Client: A histidine near the end of a helix marks the site on this target, a four helix bundle protein.

The target sequence is: MSKTSFENLVVYQLAAQLSDEVWDIVKGWPRFERNTIGTQLVRAVDSVGANLAEGAGHGSEADNRRFVYIARGSLYEAKHWLHRAHRRGLLLADDVETLQPMMKKLFPKLNAYLNSIG

The starting minibinder, 73 residues long, is: MSKRRTRAERRRLRRINRRALEAIRSSSSSAEIISKLTDEALEAAAKLMSFSQYFDGENNDEFFKAYRAYLKQ

In silico complex, binder last:
Amino acid sequence: MSKTSFENLVVYQLAAQLSDEVWDIVKGWPRFERNTIGTQLVRAVDSVGANLAEGAGHGSEADNRRFVYIARGSLYEAKHWLHRAHRRGLLLADDVETLQPMMKKLFPKLNAYLNSIG
Amino acid sequence: MSKRRTRAERRRLRRINRRALEAIRSSSSSAEIISKLTDEALEAAAKLMSFSQYFDGENNDEFFKAYRAYLKQ
């Protein structure tokens, strides 16, 4: 356990960046889409960083690992909602250009972090 | 990289995006997609097709080959 440790984690920083980008994108959606799929997507993506932070705050590796698993589940859910948003035409070309490399980087970093715990 | 855009700019980009999606969905060939769209809408189509490939393995390799050839002209 390190002091203020979760903010220094590369995986946390990437999750937070994805959260901020998704927030800005969803805020621009029409009301119906923002209030339905947007709510689900924002919740799922915000849960990634939140669970990483909570896991890092616990005193045992077992507790940390449990929360990192939950974070990975949330990232898969976020990927699902991004796929639905893409299929429904909600993501602009500039949105996907930004999101794709973030998603491609975050999954391997999250798995690497999880493996580093045990 | 996130860009803040005005309401009017976002509406314009949404229209370009719809034209790109319509061309992708309605065309039978990469040449047809390229011929139907302005260069700006074609660039949007390329980005959207790349993201489709990320999610579901949609094979867009022939489009990207044609698009690169078009850009060299």

How do they meet?

Consultant: Every structure and outcome here is computed by structure prediction, with no binding measurements behind it. That histidine, the target's H86, touches L48, F51, S52 and F55 on the binder's third helix. The binder's first helix lies against the target loop containing L92.

Client: The first step makes R10Y in the binder's first helix and I34L in its second. What happens?

Consultant: It scores above the start and becomes the baseline. R10 only grazes the target's G28, whereas Y10 rests against target L92. Binder R5 loses its salt bridge to D94, and binder R14 its hydrogen bond to the G28 backbone. An aromatic ring covering leucine is a plausible gain, and position 34 has no lasting target contact, but neither change is tested alone.

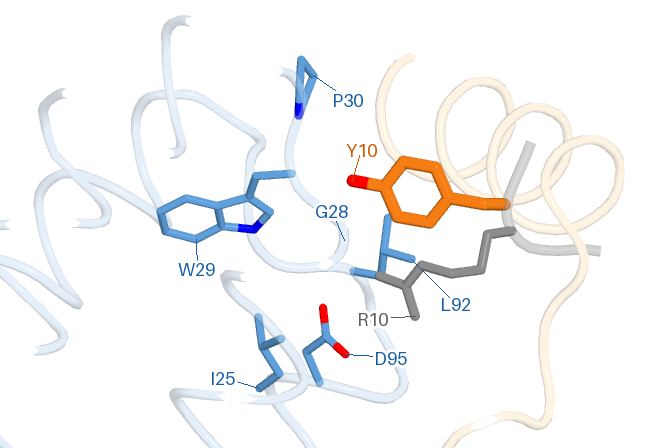
R10Y beside target G28, W29, P30 and L92, with the old side chain gray, the new one orange and target residues blue. The close-ups each come from a single predicted structure, whose polar contacts are dashed; the discussion ignores those that don't recur across predictions.

Client: What about Y10R, D39S and R68K?

Consultant: The predicted effect is about neutral, so the baseline stays. Positions 39 and 68, in the binder's third and fourth helices, hold no steady contact before or after. Binder residues 10 and 14 both lose their packing against target L92. That this costs nothing apparent cautions against crediting Y10 alone for the earlier gain.

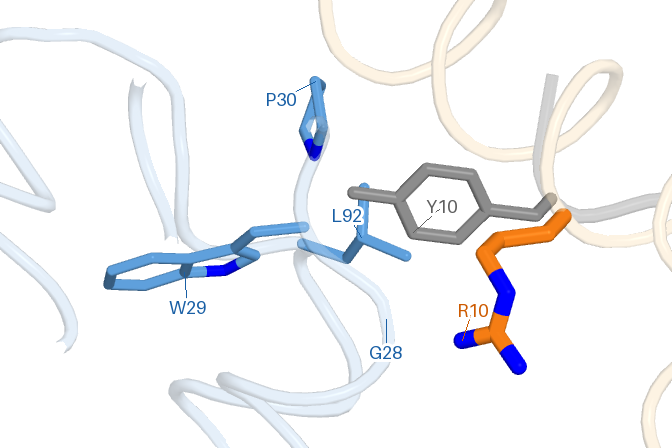
Y10R near target G28, W29, P30 and L92.

Client: And S27A by itself?

Consultant: It scores level with the baseline and is not kept. Neither serine nor alanine engages the target from this binder loop, so the hydroxyl seems dispensable.

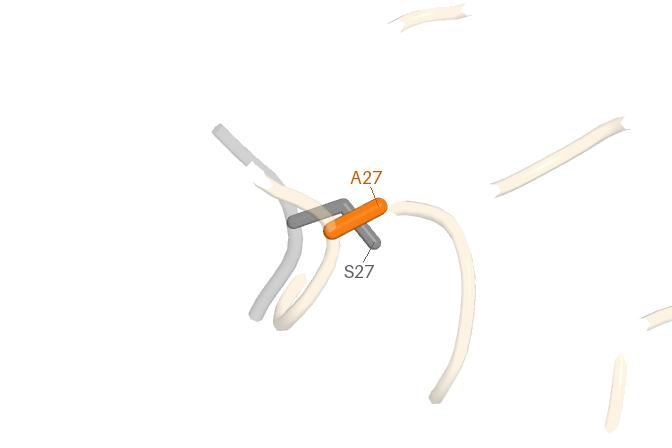
S27A, with no target residue near enough to draw.

Client: How does N17Y, in the first helix, fare?

Consultant: It scores far below the baseline. N17 lies against target L92 and hydrogen bonds to the backbone of L91 and A93. With tyrosine, the binder cannot be placed reliably. A small amide suits a close approach to exposed backbone, and the ring probably cannot fit the same space.

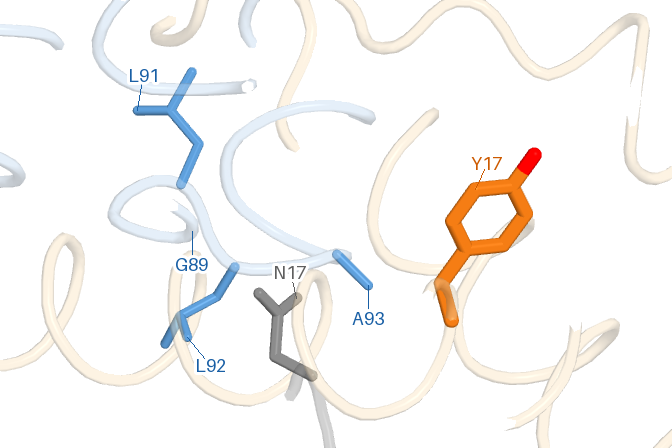
N17Y laid onto the earlier pose, with target G89, L91, L92 and A93.

Client: What do K47W and S50L do in the third helix?

Consultant: Their predicted effect is strongly negative. K47 forms salt bridges with the target's D94 and E97; tryptophan lies against A93, V96 and E97 but offers no charge. L50 still touches target Q100, without serine's hydrogen bond. Extra hydrophobic bulk seems a poor exchange for these polar pairings, though the blame cannot be divided.

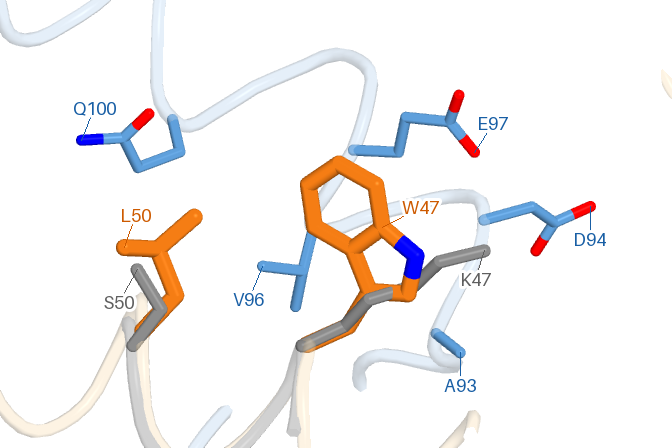
K47W and S50L with target A93, D94, V96, E97 and Q100.

Client: Suppose the changes are R14T and F51V.

Consultant: That design scores far below the baseline. In the first helix, T14 keeps contact with target L92 but loses arginine's hydrogen bond to the G89 backbone. F51 nestles among target H86, L91, V96 and Q100, while valine sits by A93, V96 and E97 in a shifted pose, its backbone bonding to Q100. Valine may be too small to fill the ring's place, but either change could be responsible.

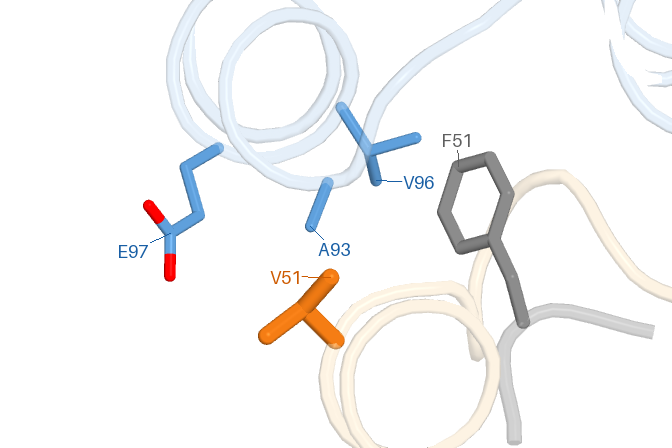
F51V with target A93, V96 and E97, the old binder laid onto the new pose.

Client: And R14L, A44G and D56N together?

Consultant: The predicted effect is large and negative. No dependable pose emerges, so only the old contacts offer clues. Leucine cannot supply R14's hydrogen bond to target G89, and asparagine lacks the charge that pairs D56 with target R87. A44 only brushes target A93, but glycine could loosen the third helix. Any of these may contribute.

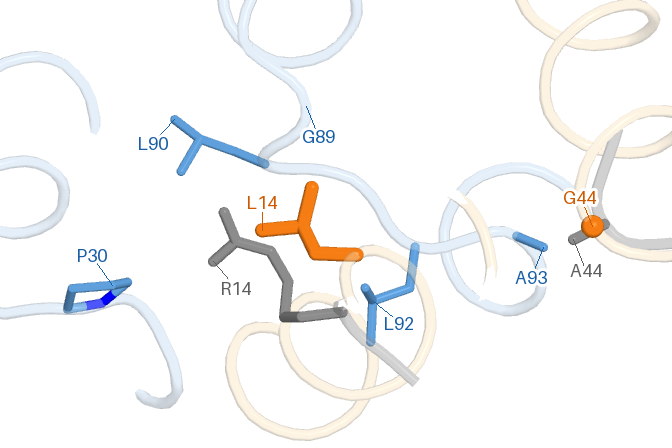
R14L and A44G laid onto the earlier pose, near target P30, G89, L90, L92 and A93.

Client: What comes of R5Y, R25Y and S52T?

Consultant: This step scores far above the baseline, and all three changes carry forward. In the binder's opening loop, Y5 stays against target L92 and exchanges arginine's salt bridge with D95 for a hydrogen bond to D94. T52 retains serine's hydrogen bond to target H86 and adds a backbone one. Y25, in the first helix, gives up arginine's bond to the target's R87 backbone.

Elsewhere, binder S2 now bonds to target E21 and Y10 to the target's L90 backbone, while N17 loses contacts with L91 and L92. Better seating around the target loop and H86 could explain the gain, but no change is isolated.

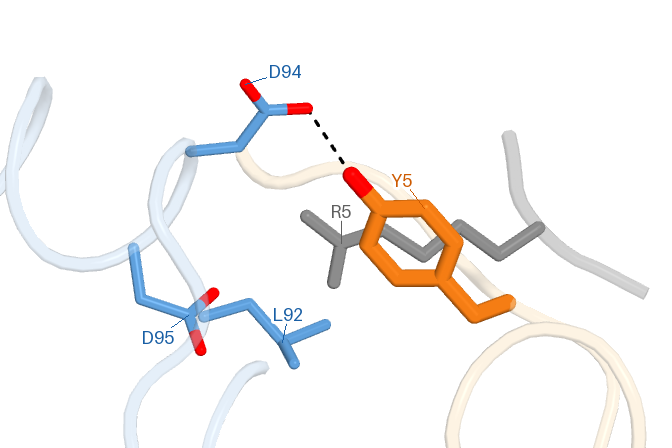
R5Y beside target L92, D94 and D95.

Client: From there, how do S2K, Y10R and L48I do?

Consultant: They score far below the new baseline. Y10 by now lies against target W29, P30 and L92 and bonds to the L90 backbone; arginine retains only the L92 contact. I48 touches target A93 but loses leucine's packing and backbone bond with H86. K2 gains a salt bridge to target E21, apparently too little to make up for the lost fit.

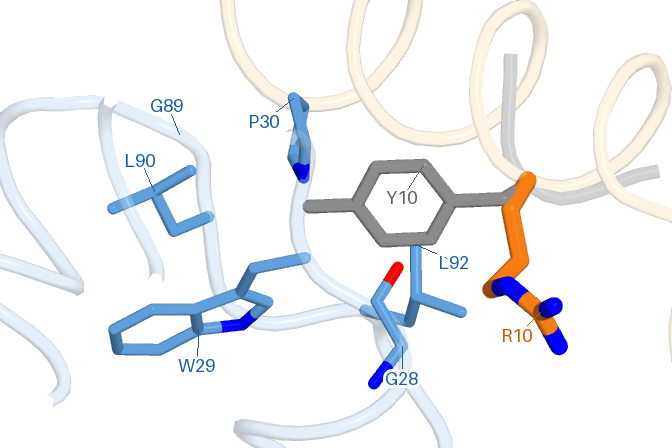
Y10R among target W29, P30, G89, L90 and L92.

Client: What about K3R, L13M and R14L?

Consultant: The predicted effect is strongly negative. R3 gains a salt bridge with target D95, and M13 covers target L92 as leucine does. L14, however, hardly reaches the target, whereas R14 bonds to the backbone of R88 and G89 and rests on L90. Losing a long hydrogen bond donor is the likeliest cause, though that is an inference.

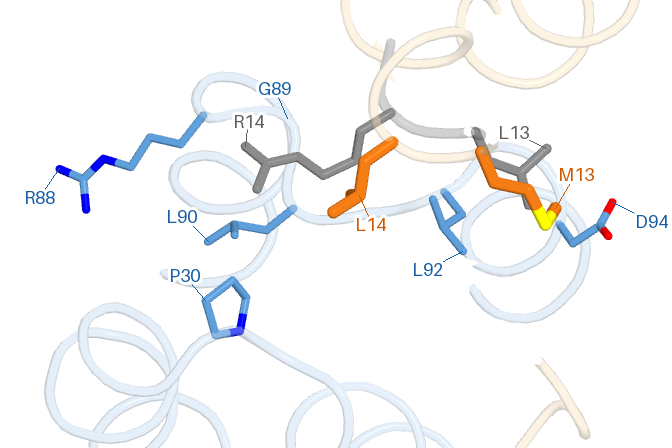
R14L and L13M near target R88, G89, L90 and L92.

Client: And S50T, F55N and D56P, all in the third helix?

Consultant: The result scores far below the baseline, with no trustworthy placement. In the baseline, F55 lies across target K79, L82, H83 and H86, while S50 bonds to target Q100 and D56 to target H83. Threonine keeps a hydroxyl, but asparagine removes a nonpolar surface and proline may distort the helix.

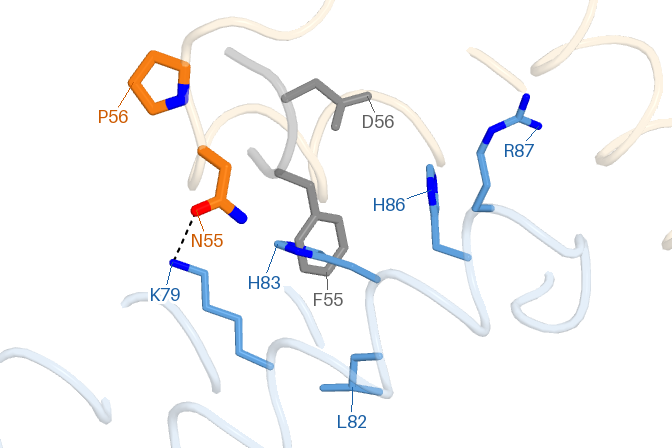
F55N and D56P with target K79, L82, H83, H86 and R87.

Client: What happens with Y5R and S50A?

Consultant: The pair scores below the baseline. R5 still touches target L92 but lacks tyrosine's hydrogen bond to D94, and A50 touches target Q100 without bonding to it. The bonds from binder S2 and Y10 to target E21 and L90 also go. Either lost hydroxyl could matter.

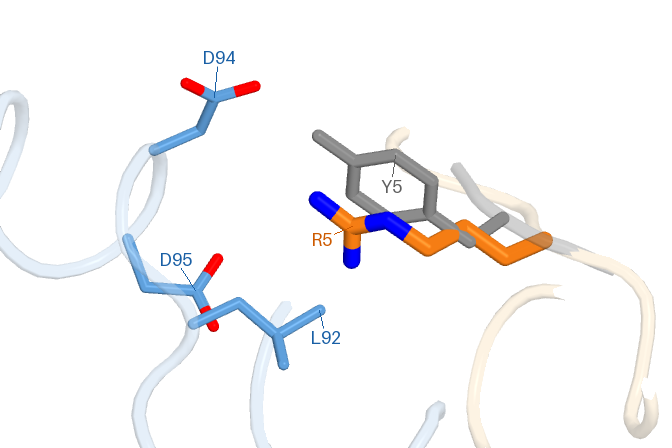
Y5R beside target L92, D94 and D95.

Client: How about M1G, K3R and Y5Q in the opening loop?

Consultant: Here the predicted effect is negative. G1 loses methionine's backbone bond to target E21, R3 finds no lasting partner, and Q5 merely skims target L92, with no bond to D94. Binder S2 and Y10 again lose their hydrogen bonds. Since that happens both times Y5 is replaced, its ring may help position this end of the binder.

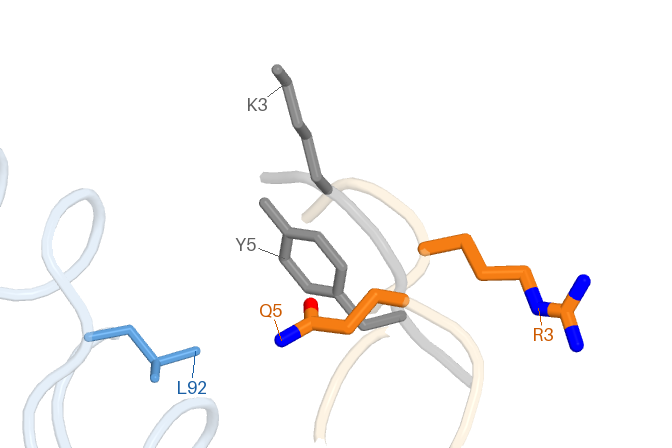
K3R and Y5Q near target L92, the old binder laid onto the new pose.

Client: What does F55I do alone?

Consultant: It scores above the baseline and is carried forward. Isoleucine keeps the contacts with target K79 and H83 but gives up L82 and H86, and binder T52 loses its backbone bond to H86. The gain belongs to this change, yet the contacts do not explain it. Perhaps a compact nonpolar side chain sits more comfortably here.

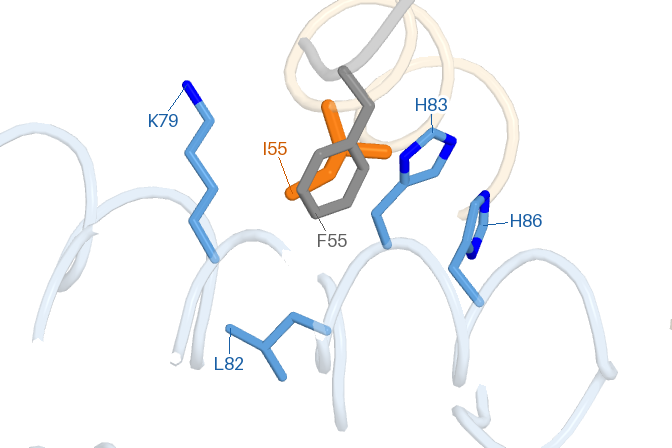
F55I with target K79, L82, H83 and H86.

Client: And Y54N with I55Y?

Consultant: That scores far below the baseline, and the pose becomes uncertain. Y54, in the third helix, lies against target K79, Q100, M103 and K104, whose long side chains offer a ring plenty of nonpolar surface. Asparagine would cover much less, and tyrosine at binder position 55 may crowd its neighbours.

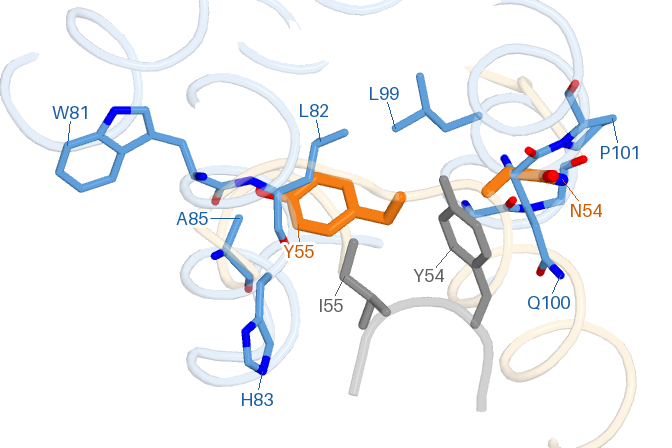
Y54N and I55Y laid onto the earlier pose, with target residues including L82, H83, V96 and Q100.

Client: What about K3N and Y54S?

Consultant: The predicted effect is heavily negative, again without a reliable pose. Binder K3 has no steady target contact to lose, so suspicion falls on removing the Y54 ring from its place by target M103 and K104, although that change is not isolated.

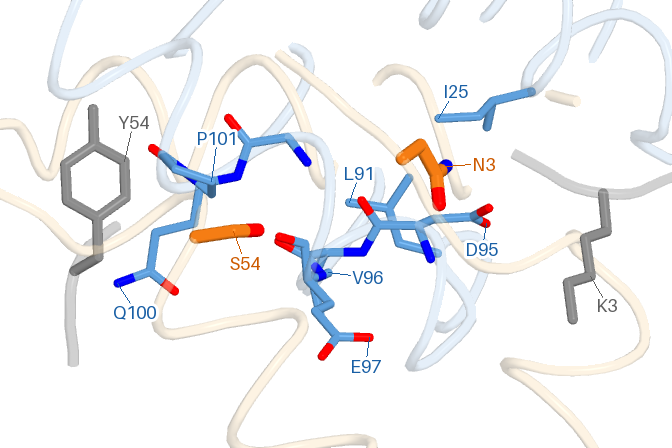
Y54S and K3N laid onto the earlier pose, with target residues including L91, D95, V96 and Q100.

Client: Which design comes out best overall?

Consultant: The one carrying R5Y, R10Y, R25Y, I34L, S52T and F55I. It scores far above the start, and its interface is predicted with confidence.

Its sequence is: MSKRYTRAEYRRLRRINRRALEAIYSSSSSAEILSKLTDEALEAAAKLMSFTQYIDGENNDEFFKAYRAYLKQ

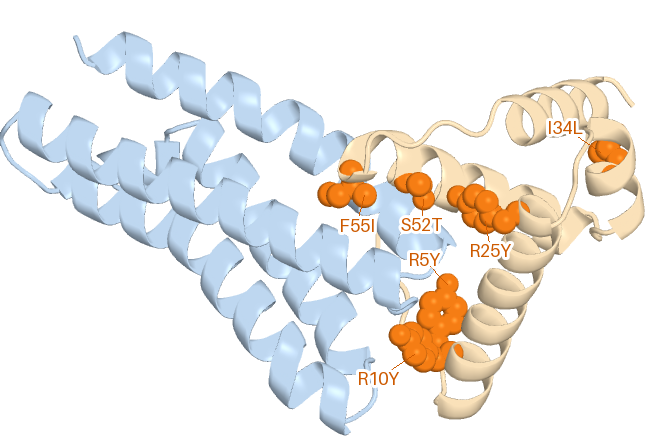
The whole final complex, target pale blue and binder pale orange, with side chains that differ from the start as orange spheres.

Client: So what does this target want from a binder?

Consultant: The predictions favor a third helix with nonpolar side chains along the target's helices: L48 and F51 by target H86, an aromatic Y54 by M103, and isoleucine over phenylalanine at 55. Around these they favor a positive K47 for target D94 and E97, small hydroxyl side chains at 50 and 52 for Q100 and H86, and a negative D56 for R87.

At the target's L92 loop, they favor binder tyrosines at 5 and 10, which both pack and hydrogen bond, with L13 alongside and R14 reaching the target backbone. They disfavor a bulky ring at 17, shrinking 51 or 54, exchanging polar partners for hydrophobic ones, and glycine or proline in the third helix. Only the preferences at 17 and 55 rest on single changes; the others are inferred from combined changes and modelled contacts.